Antibody Fv design against peptidyl-prolyl cis-trans isomerase C

The target was peptidyl-prolyl cis-trans isomerase C, a member of an enzyme class that speeds the rotation of peptide bonds preceding proline. The binder was an antibody Fv with a heavy and a light chain. Nothing here was measured: every structure and every outcome is a computed prediction.

Target sequence: MVPMLLGWHGDDSMAIRRAHASHILLRQKSDAVRILSEIQEAKKPLKVFEKAAKKHSKCPSGQRGGDLGWFHERQMAREFSAACFEQPLKEVDRFVKTEFGYHLIWVHERDE

Starting design: VH: EVQLVESGGGLVKPGGSLKLSCTASGFTFSNKRMSWVRQTPEKRLEWVAFIRPDAKDKYYPDTVKGRFTISRDNAENTLYLQMSSLKSEDTAIYYCARNLVTAFAYWGLGTTLTVSS VL: DIQMTQSPSSLSASLGGRVTITCKASQDLDEPLAWYQHKPGKGPRLLIHYIDSLLPGIPSRFSGSGSGRDYSFSISNLEPEDVATYYCLQSYRGFSFGAGTKLELK

Structure prediction before any mutation:
Amino acid sequence: MVPMLLGWHGDDSMAIRRAHASHILLRQKSDAVRILSEIQEAKKPLKVFEKAAKKHSKCPSGQRGGDLGWFHERQMAREFSAACFEQPLKEVDRFVKTEFGYHLIWVHERDE
Amino acid sequence: EVQLVESGGGLVKPGGSLKLSCTASGFTFSNKRMSWVRQTPEKRLEWVAFIRPDAKDKYYPDTVKGRFTISRDNAENTLYLQMSSLKSEDTAIYYCARNLVTAFAYWGLGTTLTVSS
Amino acid sequence: DIQMTQSPSSLSASLGGRVTITCKASQDLDEPLAWYQHKPGKGPRLLIHYIDSLLPGIPSRFSGSGSGRDYSFSISNLEPEDVATYYCLQSYRGFSFGAGTKLELK
């Protein structure tokens, strides 16, 4: 059985990008804005992020401080994946809206 | 309390150079995004530079790109704006600002640059 | 480059009244739209970000709304301290301010 990767053969790279990221999934914009502000105001933003994930995230990963582990760019919603490969490492500068709600994303590492 | 204190403004002739400084206190400067924003004599507000915490990503509008350089010294809690090839249109009050989310949430009182012959 | 067209450039209203200021973007924005109050001798004050989210300590008589390209900012129950110039800011792509609206009391 031969898998087909349509659209891949025109690229300068054959590698699929991967990221290690954490996220907080929220239902309401007001929560996303408030928690994002708290993370950005914090002396230790990652610790505040992880505590907020455990307390507020609507994703099961919240129990792990929001940690999703490593994933490749095609495993997540389009908007989420785009943000993971476009935003700076170890910083949350905006929320990302998907069909699941509002995401605050912390990218630990990228393998591009 | 968050404090941002700008300095280094003055009177400069067209084509000249000047470096502005901003000293930050009351927060952890080294992991915050920072900006310079100016107010023209016509009372327009214009963003002029943005820098991420590690100083690797810097952004400018086309009006100042190539002439202005933002930089930071995280050990000294200081933000800089190096300006060169100054024009009369650069006359403004220059504010140091700390970004929150995407907006500019904390501002200094500003330092005035006048570019005049 | 996203241009923000703010109107009116100035307005005058009575104490206790209501005013509305608008900003129109040259392209659709995706949420990061803010409103500032600026008084002489001080740095601008962020009132609202993400269209309608008030910053801590900002009175509820300030409000924001809008979507796409069209955004509005309102002050109800005008007080003397509301005399200022007001600006919108988009931060979706780069940063662009509206030209400002000078508010005076009658």

The site comprised the target's helical residues Lys29, Val33, Leu36, Ser37, Gln40, Glu41 and Pro45, together with the loop residues Ala42, Lys43, Pro88, Glu91, Asp93, Arg94 and Phe95. Binder residues are marked heavy or light and are numbered sequentially along each chain, not by an antibody scheme. Each trial made one substitution in the baseline, meaning the best design up to that point. The first baseline was the starting design, which could not be placed on the target with confidence.

Trial 1. Heavy N99L, in CDR-H3, greatly improved predicted binding. With heavy Asn99 the model had settled on no reliable binding arrangement, yet the new leucine made no lasting contact with the target itself. The benefit was therefore probably indirect, perhaps because a hydrophobic side chain here helped hold the loop in a shape that presented its neighbours well. The substitution was carried forward.

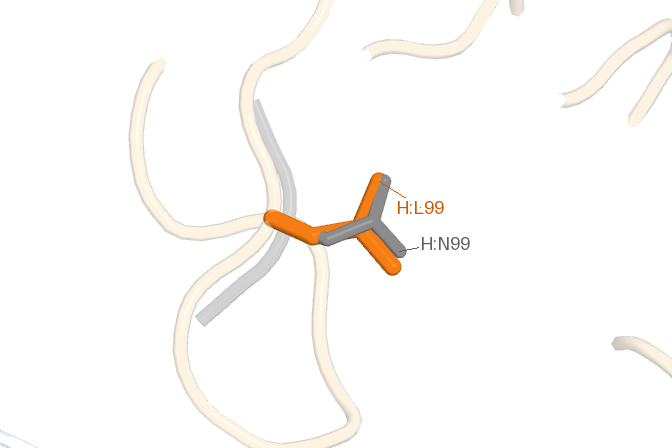
Heavy N99L, with the old side chain in gray and the new one in orange; target residues, blue in these close-ups, are too distant to appear here. Throughout, dashed lines are the polar contacts of just the one model drawn; some don't hold up in repeat predictions, and the text doesn't count them.

Trial 2. The heavy L100I variant, also in CDR-H3, was set against the baseline, and its predicted binding was far inferior. Heavy Leu100 had rested against the target's Ser37 and Glu41, whereas with isoleucine the complex could no longer be modelled reliably. The two residues are equal in size, but isoleucine branches next to the backbone, which may have disturbed the loop or its fit against the helix. Leucine stayed.

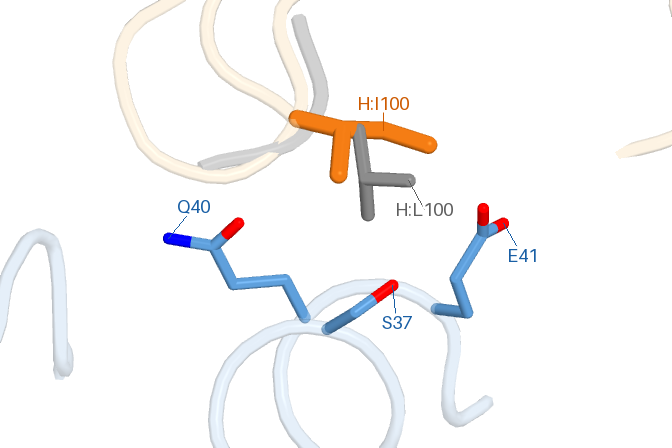
Heavy L100I beside the target's Ser37, Gln40 and Glu41.

Trial 3. Modelled binding after heavy R98H, at the base of CDR-H3, was much weaker. Heavy Arg98 had formed a salt bridge with the target's Glu41 and a hydrogen bond to the backbone of Gln40. Histidine, shorter and mostly uncharged, kept no consistent hold on the target, which suggests that reach and charge were needed here. In CDR-H1, heavy Thr28, Asn31 and Lys32 also lost contacts with the target's Lys43, Pro45 and Ala42, respectively. New contacts with the target's Ala42, Arg94 and Phe95 did not compensate, and arginine was retained.

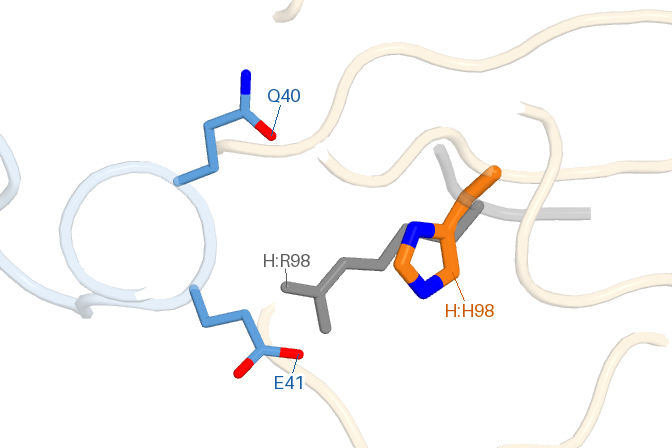
Heavy R98H beside the target's Gln40 and Glu41.

Trial 4. With light H49I, in the framework just before CDR-L2, binding was expected to improve. Both histidine and isoleucine lay against the target's Val33, and heavy Thr102 now also met the target's Arg94. An aliphatic side chain plausibly suited the nonpolar valine better than a polar ring did, although the gain could also have come from a small adjustment of the wider interface. The substitution joined the baseline.

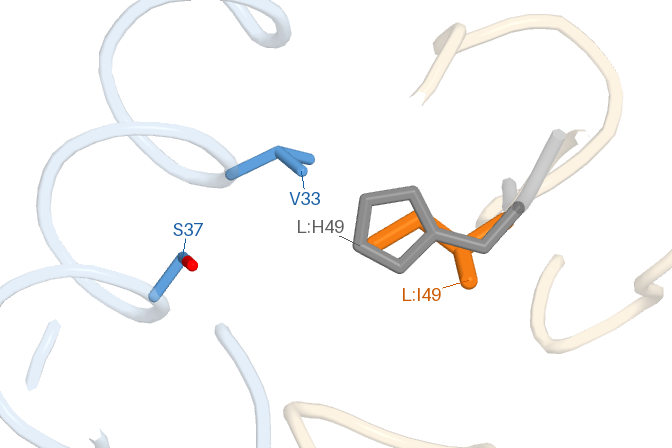
Light H49I beside the target's Val33 and Ser37.

Trial 5. What light S91W produced, in CDR-L3, was far weaker predicted binding. Light Ser91 had hydrogen-bonded through its backbone to the target's Arg94, and with tryptophan no dependable placement on the target emerged. A backbone bond does not itself require serine, so the likelier cause was that the bulky indole crowded or reshaped the loop. Serine was kept.

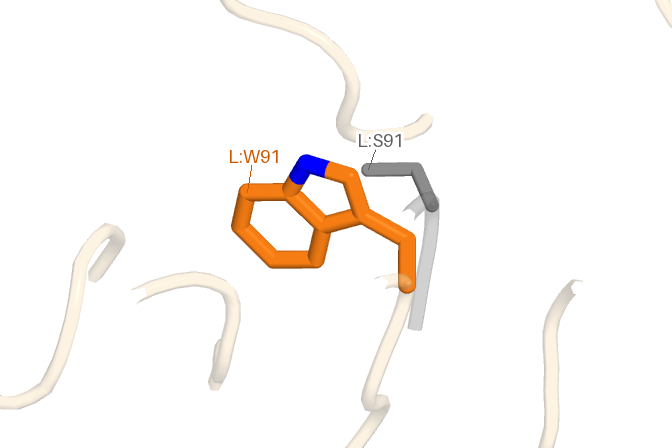
Light S91W, with no target residue near enough to be shown.

Trial 6. Heavy R33L, in CDR-H1, sharply worsened predicted binding. Heavy Arg33 had linked the two parts of the site, hydrogen-bonding to the target's Gln40 on the helix while lying against loop residue Asp93 and forming a salt bridge with it. Leucine could offer neither polar interaction and only leaned on the target's Glu91. Heavy Arg52 also came close to the like-charged target Arg94, while heavy Thr102 and light Tyr50 and Ser91 lost contacts. Removing this polar anchor seems to have unsettled both chains, and the baseline stood.

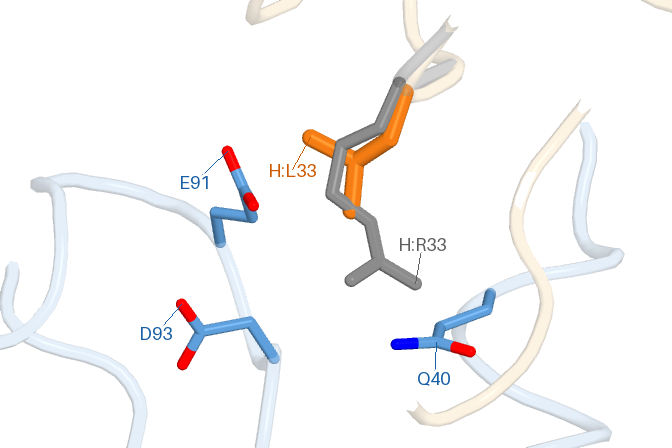
Heavy R33L beside the target's Gln40, Glu91 and Asp93.

Trial 7. Compared with the baseline, the heavy P53A variant in CDR-H2 was inferior in computed binding. The ring of heavy Pro53 had sat against the target's Glu91, which the smaller alanine only grazed. The lost surface contact may account for the decline, as may the loss of proline's stiffening effect on the loop. Proline remained.

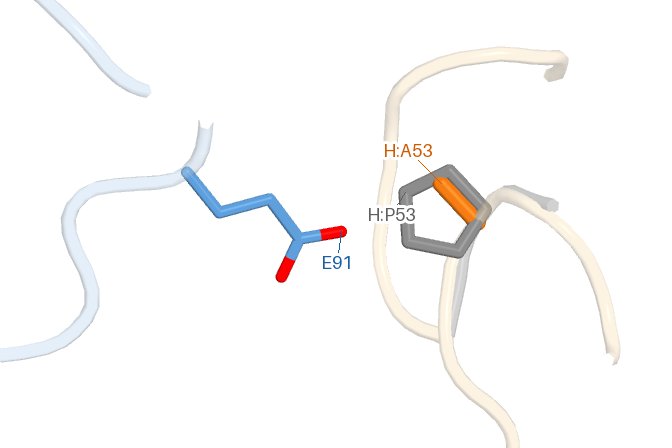
Heavy P53A beside the target's Glu91.

Trial 8. Predicted binding after light Y92Q, in CDR-L3, was about the same. Light Tyr92 had only brushed the target's Arg94, and glutamine made no persistent contact. The aromatic ring apparently contributed little at this edge of the interface. With nothing gained, the substitution was not adopted.

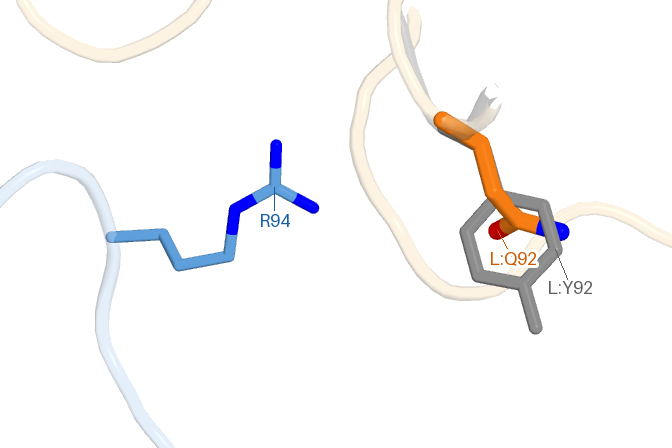
Light Y92Q beside the target's Arg94.

Trial 9. With light Y50W, in CDR-L2, binding was expected to be severely compromised. Like light Tyr50, tryptophan lay against the target's Lys29, Val33 and Phe95 and hydrogen-bonded through its backbone to Lys29, but it lacked the tyrosine's hydrogen bond to the backbone of Phe95. Further away, heavy Arg33 switched its salt bridge from the target's Asp93 to Glu91, and heavy Asn31 and Thr102 lost contacts. The missing hydroxyl, a shift forced by the larger ring, or both could have been responsible. Tyrosine stayed.

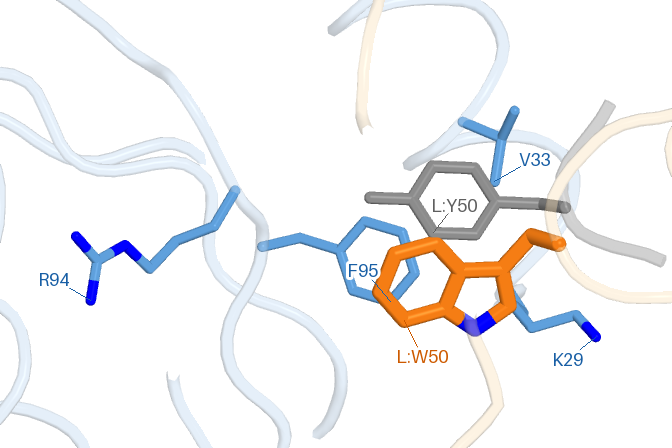
Light Y50W beside the target's Lys29, Val33, Arg94 and Phe95.

Trial 10. Heavy V101H, in CDR-H3, produced tighter modelled binding. Heavy Val101 had touched the target's Leu36 and Ser37 and made a backbone hydrogen bond to Gln40. Histidine kept that bond, nestled against Val33 and Leu36, and added hydrogen bonds to Ser37 and the backbone of Val33. Its ring thus appeared to serve both the nonpolar and the polar groups of this helix face. Light Glu31 gained contact with the target's Phe95, while light Ile49 lost its contact with Val33. The substitution was carried forward.

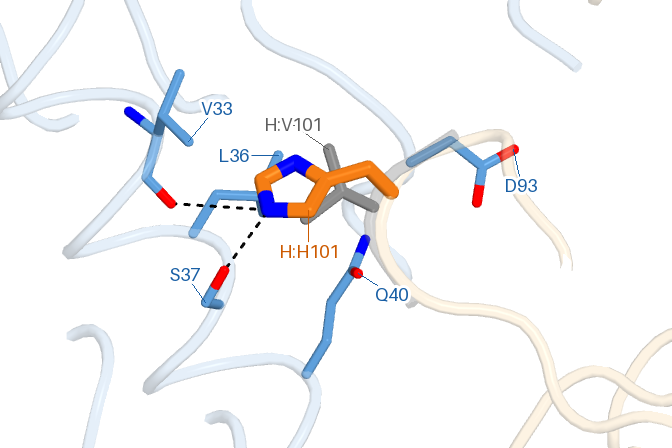
Heavy V101H beside the target's Val33, Leu36, Ser37, Gln40 and Asp93.

Trial 11. Heavy H101L, at the same position, worsened predicted binding. Leucine covered the target's Val33, Leu36 and Ser37 and preserved the backbone bond to Gln40, but it could not make histidine's side-chain hydrogen bonds. Light Glu31 also lost its contact with the target's Phe95. Since valine and leucine each fell short of histidine, hydrogen bonding probably added something that hydrophobic bulk could not. Histidine was retained.

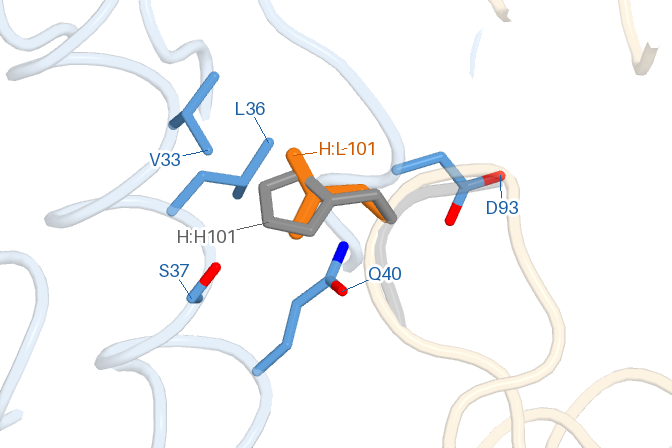
Heavy H101L beside the target's Val33, Leu36, Ser37, Gln40 and Asp93.

Trial 12. The light D52Q variant, in CDR-L2, was practically indistinguishable from the baseline in predicted binding. Light Asp52 had formed a salt bridge with the target's Lys29, and glutamine found no regular partner. The bridge may have been dispensable because light Glu31 also paired with that lysine in the baseline. The substitution was not kept.

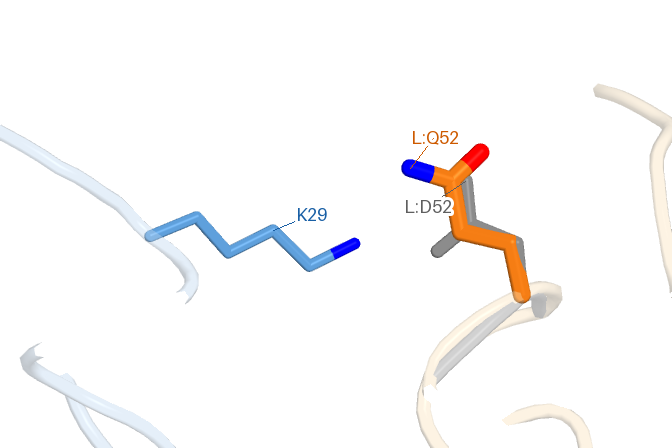
Light D52Q beside the target's Lys29.

Trial 13. Computed binding after heavy R52W, in CDR-H2, was much weaker. Heavy Arg52 had rested on the target's Pro88 and formed salt bridges with Glu91 and Asp93. Tryptophan lay against the same residues but brought no charge to the acidic pair, which probably explains the decline. Heavy Arg33 again turned from the target's Asp93 to Glu91, and heavy Pro53 lost its contact with Glu91. A new contact between heavy Leu100 and the target's Gln40 did not make up the difference, and the baseline stood.

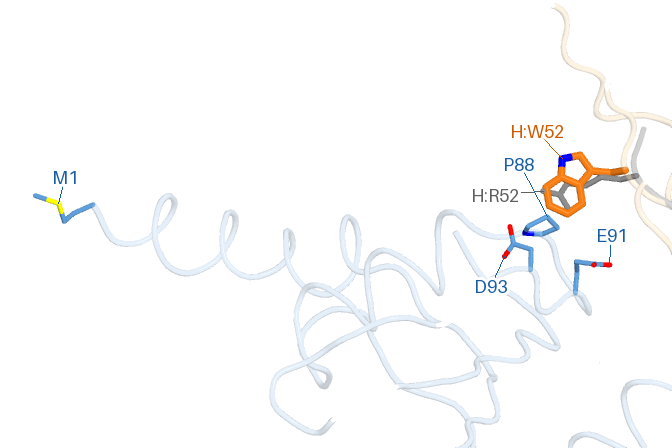
Heavy R52W beside the target's Met1, Pro88, Glu91 and Asp93.

Trial 14. With heavy R52K, binding was expected to be badly compromised. Lysine preserved the positive charge and the contact with the target's Pro88, yet it bridged to neither Glu91 nor Asp93. As with tryptophan, heavy Arg33 traded Asp93 for Glu91 and heavy Leu100 met the target's Gln40. Together these variants suggest that the position needed arginine's long, forked guanidinium group, which can engage neighbouring carboxylates at once. Arginine remained.

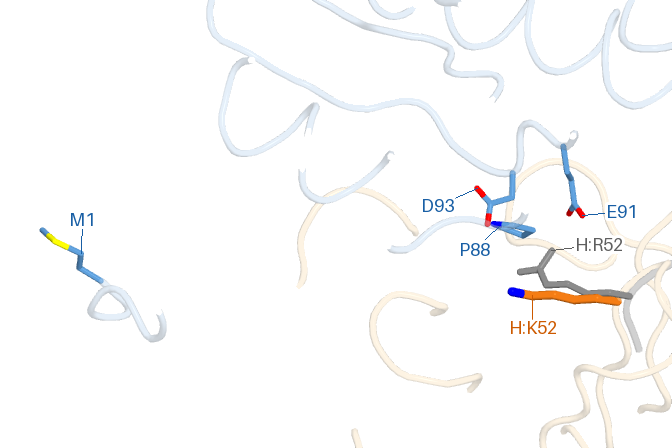
Heavy R52K beside the target's Met1, Pro88, Glu91 and Asp93.

Trial 15. Light G94R, in CDR-L3, left predicted binding essentially unaltered. Neither glycine nor arginine engaged the target consistently, so the added bulk and charge apparently had no partner to act on. The substitution was not adopted.

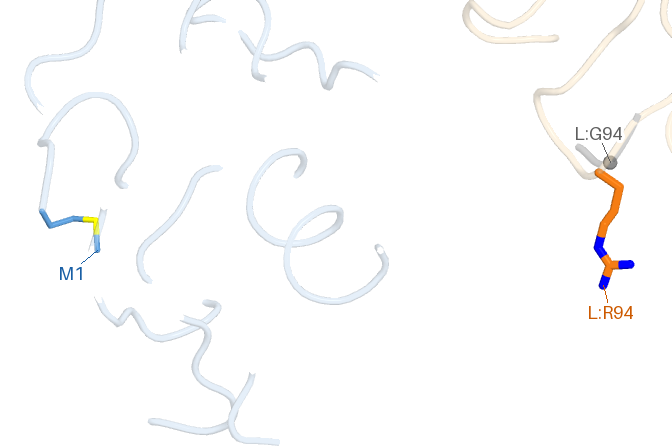
Light G94R with the target's Met1.

The best design overall was that of trial 10, carrying heavy N99L + heavy V101H + light H49I. Its predicted binding was far better than that of the starting design, and its interface was modelled with confidence.

Final design: VH: EVQLVESGGGLVKPGGSLKLSCTASGFTFSNKRMSWVRQTPEKRLEWVAFIRPDAKDKYYPDTVKGRFTISRDNAENTLYLQMSSLKSEDTAIYYCARLLHTAFAYWGLGTTLTVSS VL: DIQMTQSPSSLSASLGGRVTITCKASQDLDEPLAWYQHKPGKGPRLLIIYIDSLLPGIPSRFSGSGSGRDYSFSISNLEPEDVATYYCLQSYRGFSFGAGTKLELK

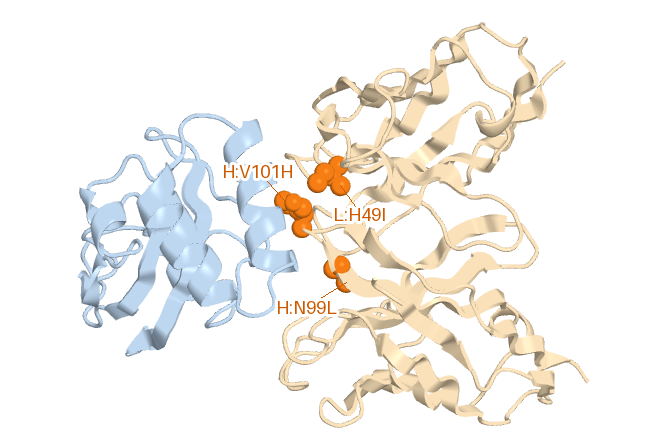
The whole final complex, with the target in pale blue, the binder in pale orange and the side chains that differ from the start as orange spheres.

For this target, the predictions favor arginines facing the acidic residues: heavy Arg98 at the target's Glu41, heavy Arg33 between Gln40 and Asp93, and heavy Arg52 at Glu91 and Asp93, with heavy Pro53 alongside. Against the helix, they favor leucine at heavy 100 and a ring that both packs and hydrogen-bonds, histidine, at heavy 101. Light 50 did better as tyrosine, spanning the target's Lys29, Val33 and Phe95. Heavy Leu99 and light Ile49 were preferred as aliphatic supports, although neither held a steady target contact in the final model.

Light 52, 92 and 94 each tolerated the substitution tried, without gain. The predictions argue against replacing the anchoring arginines, even with lysine at heavy 52, and against tryptophan at light 50 or 91, isoleucine at heavy 100, alanine at heavy 53 and a purely aliphatic side chain at heavy 101.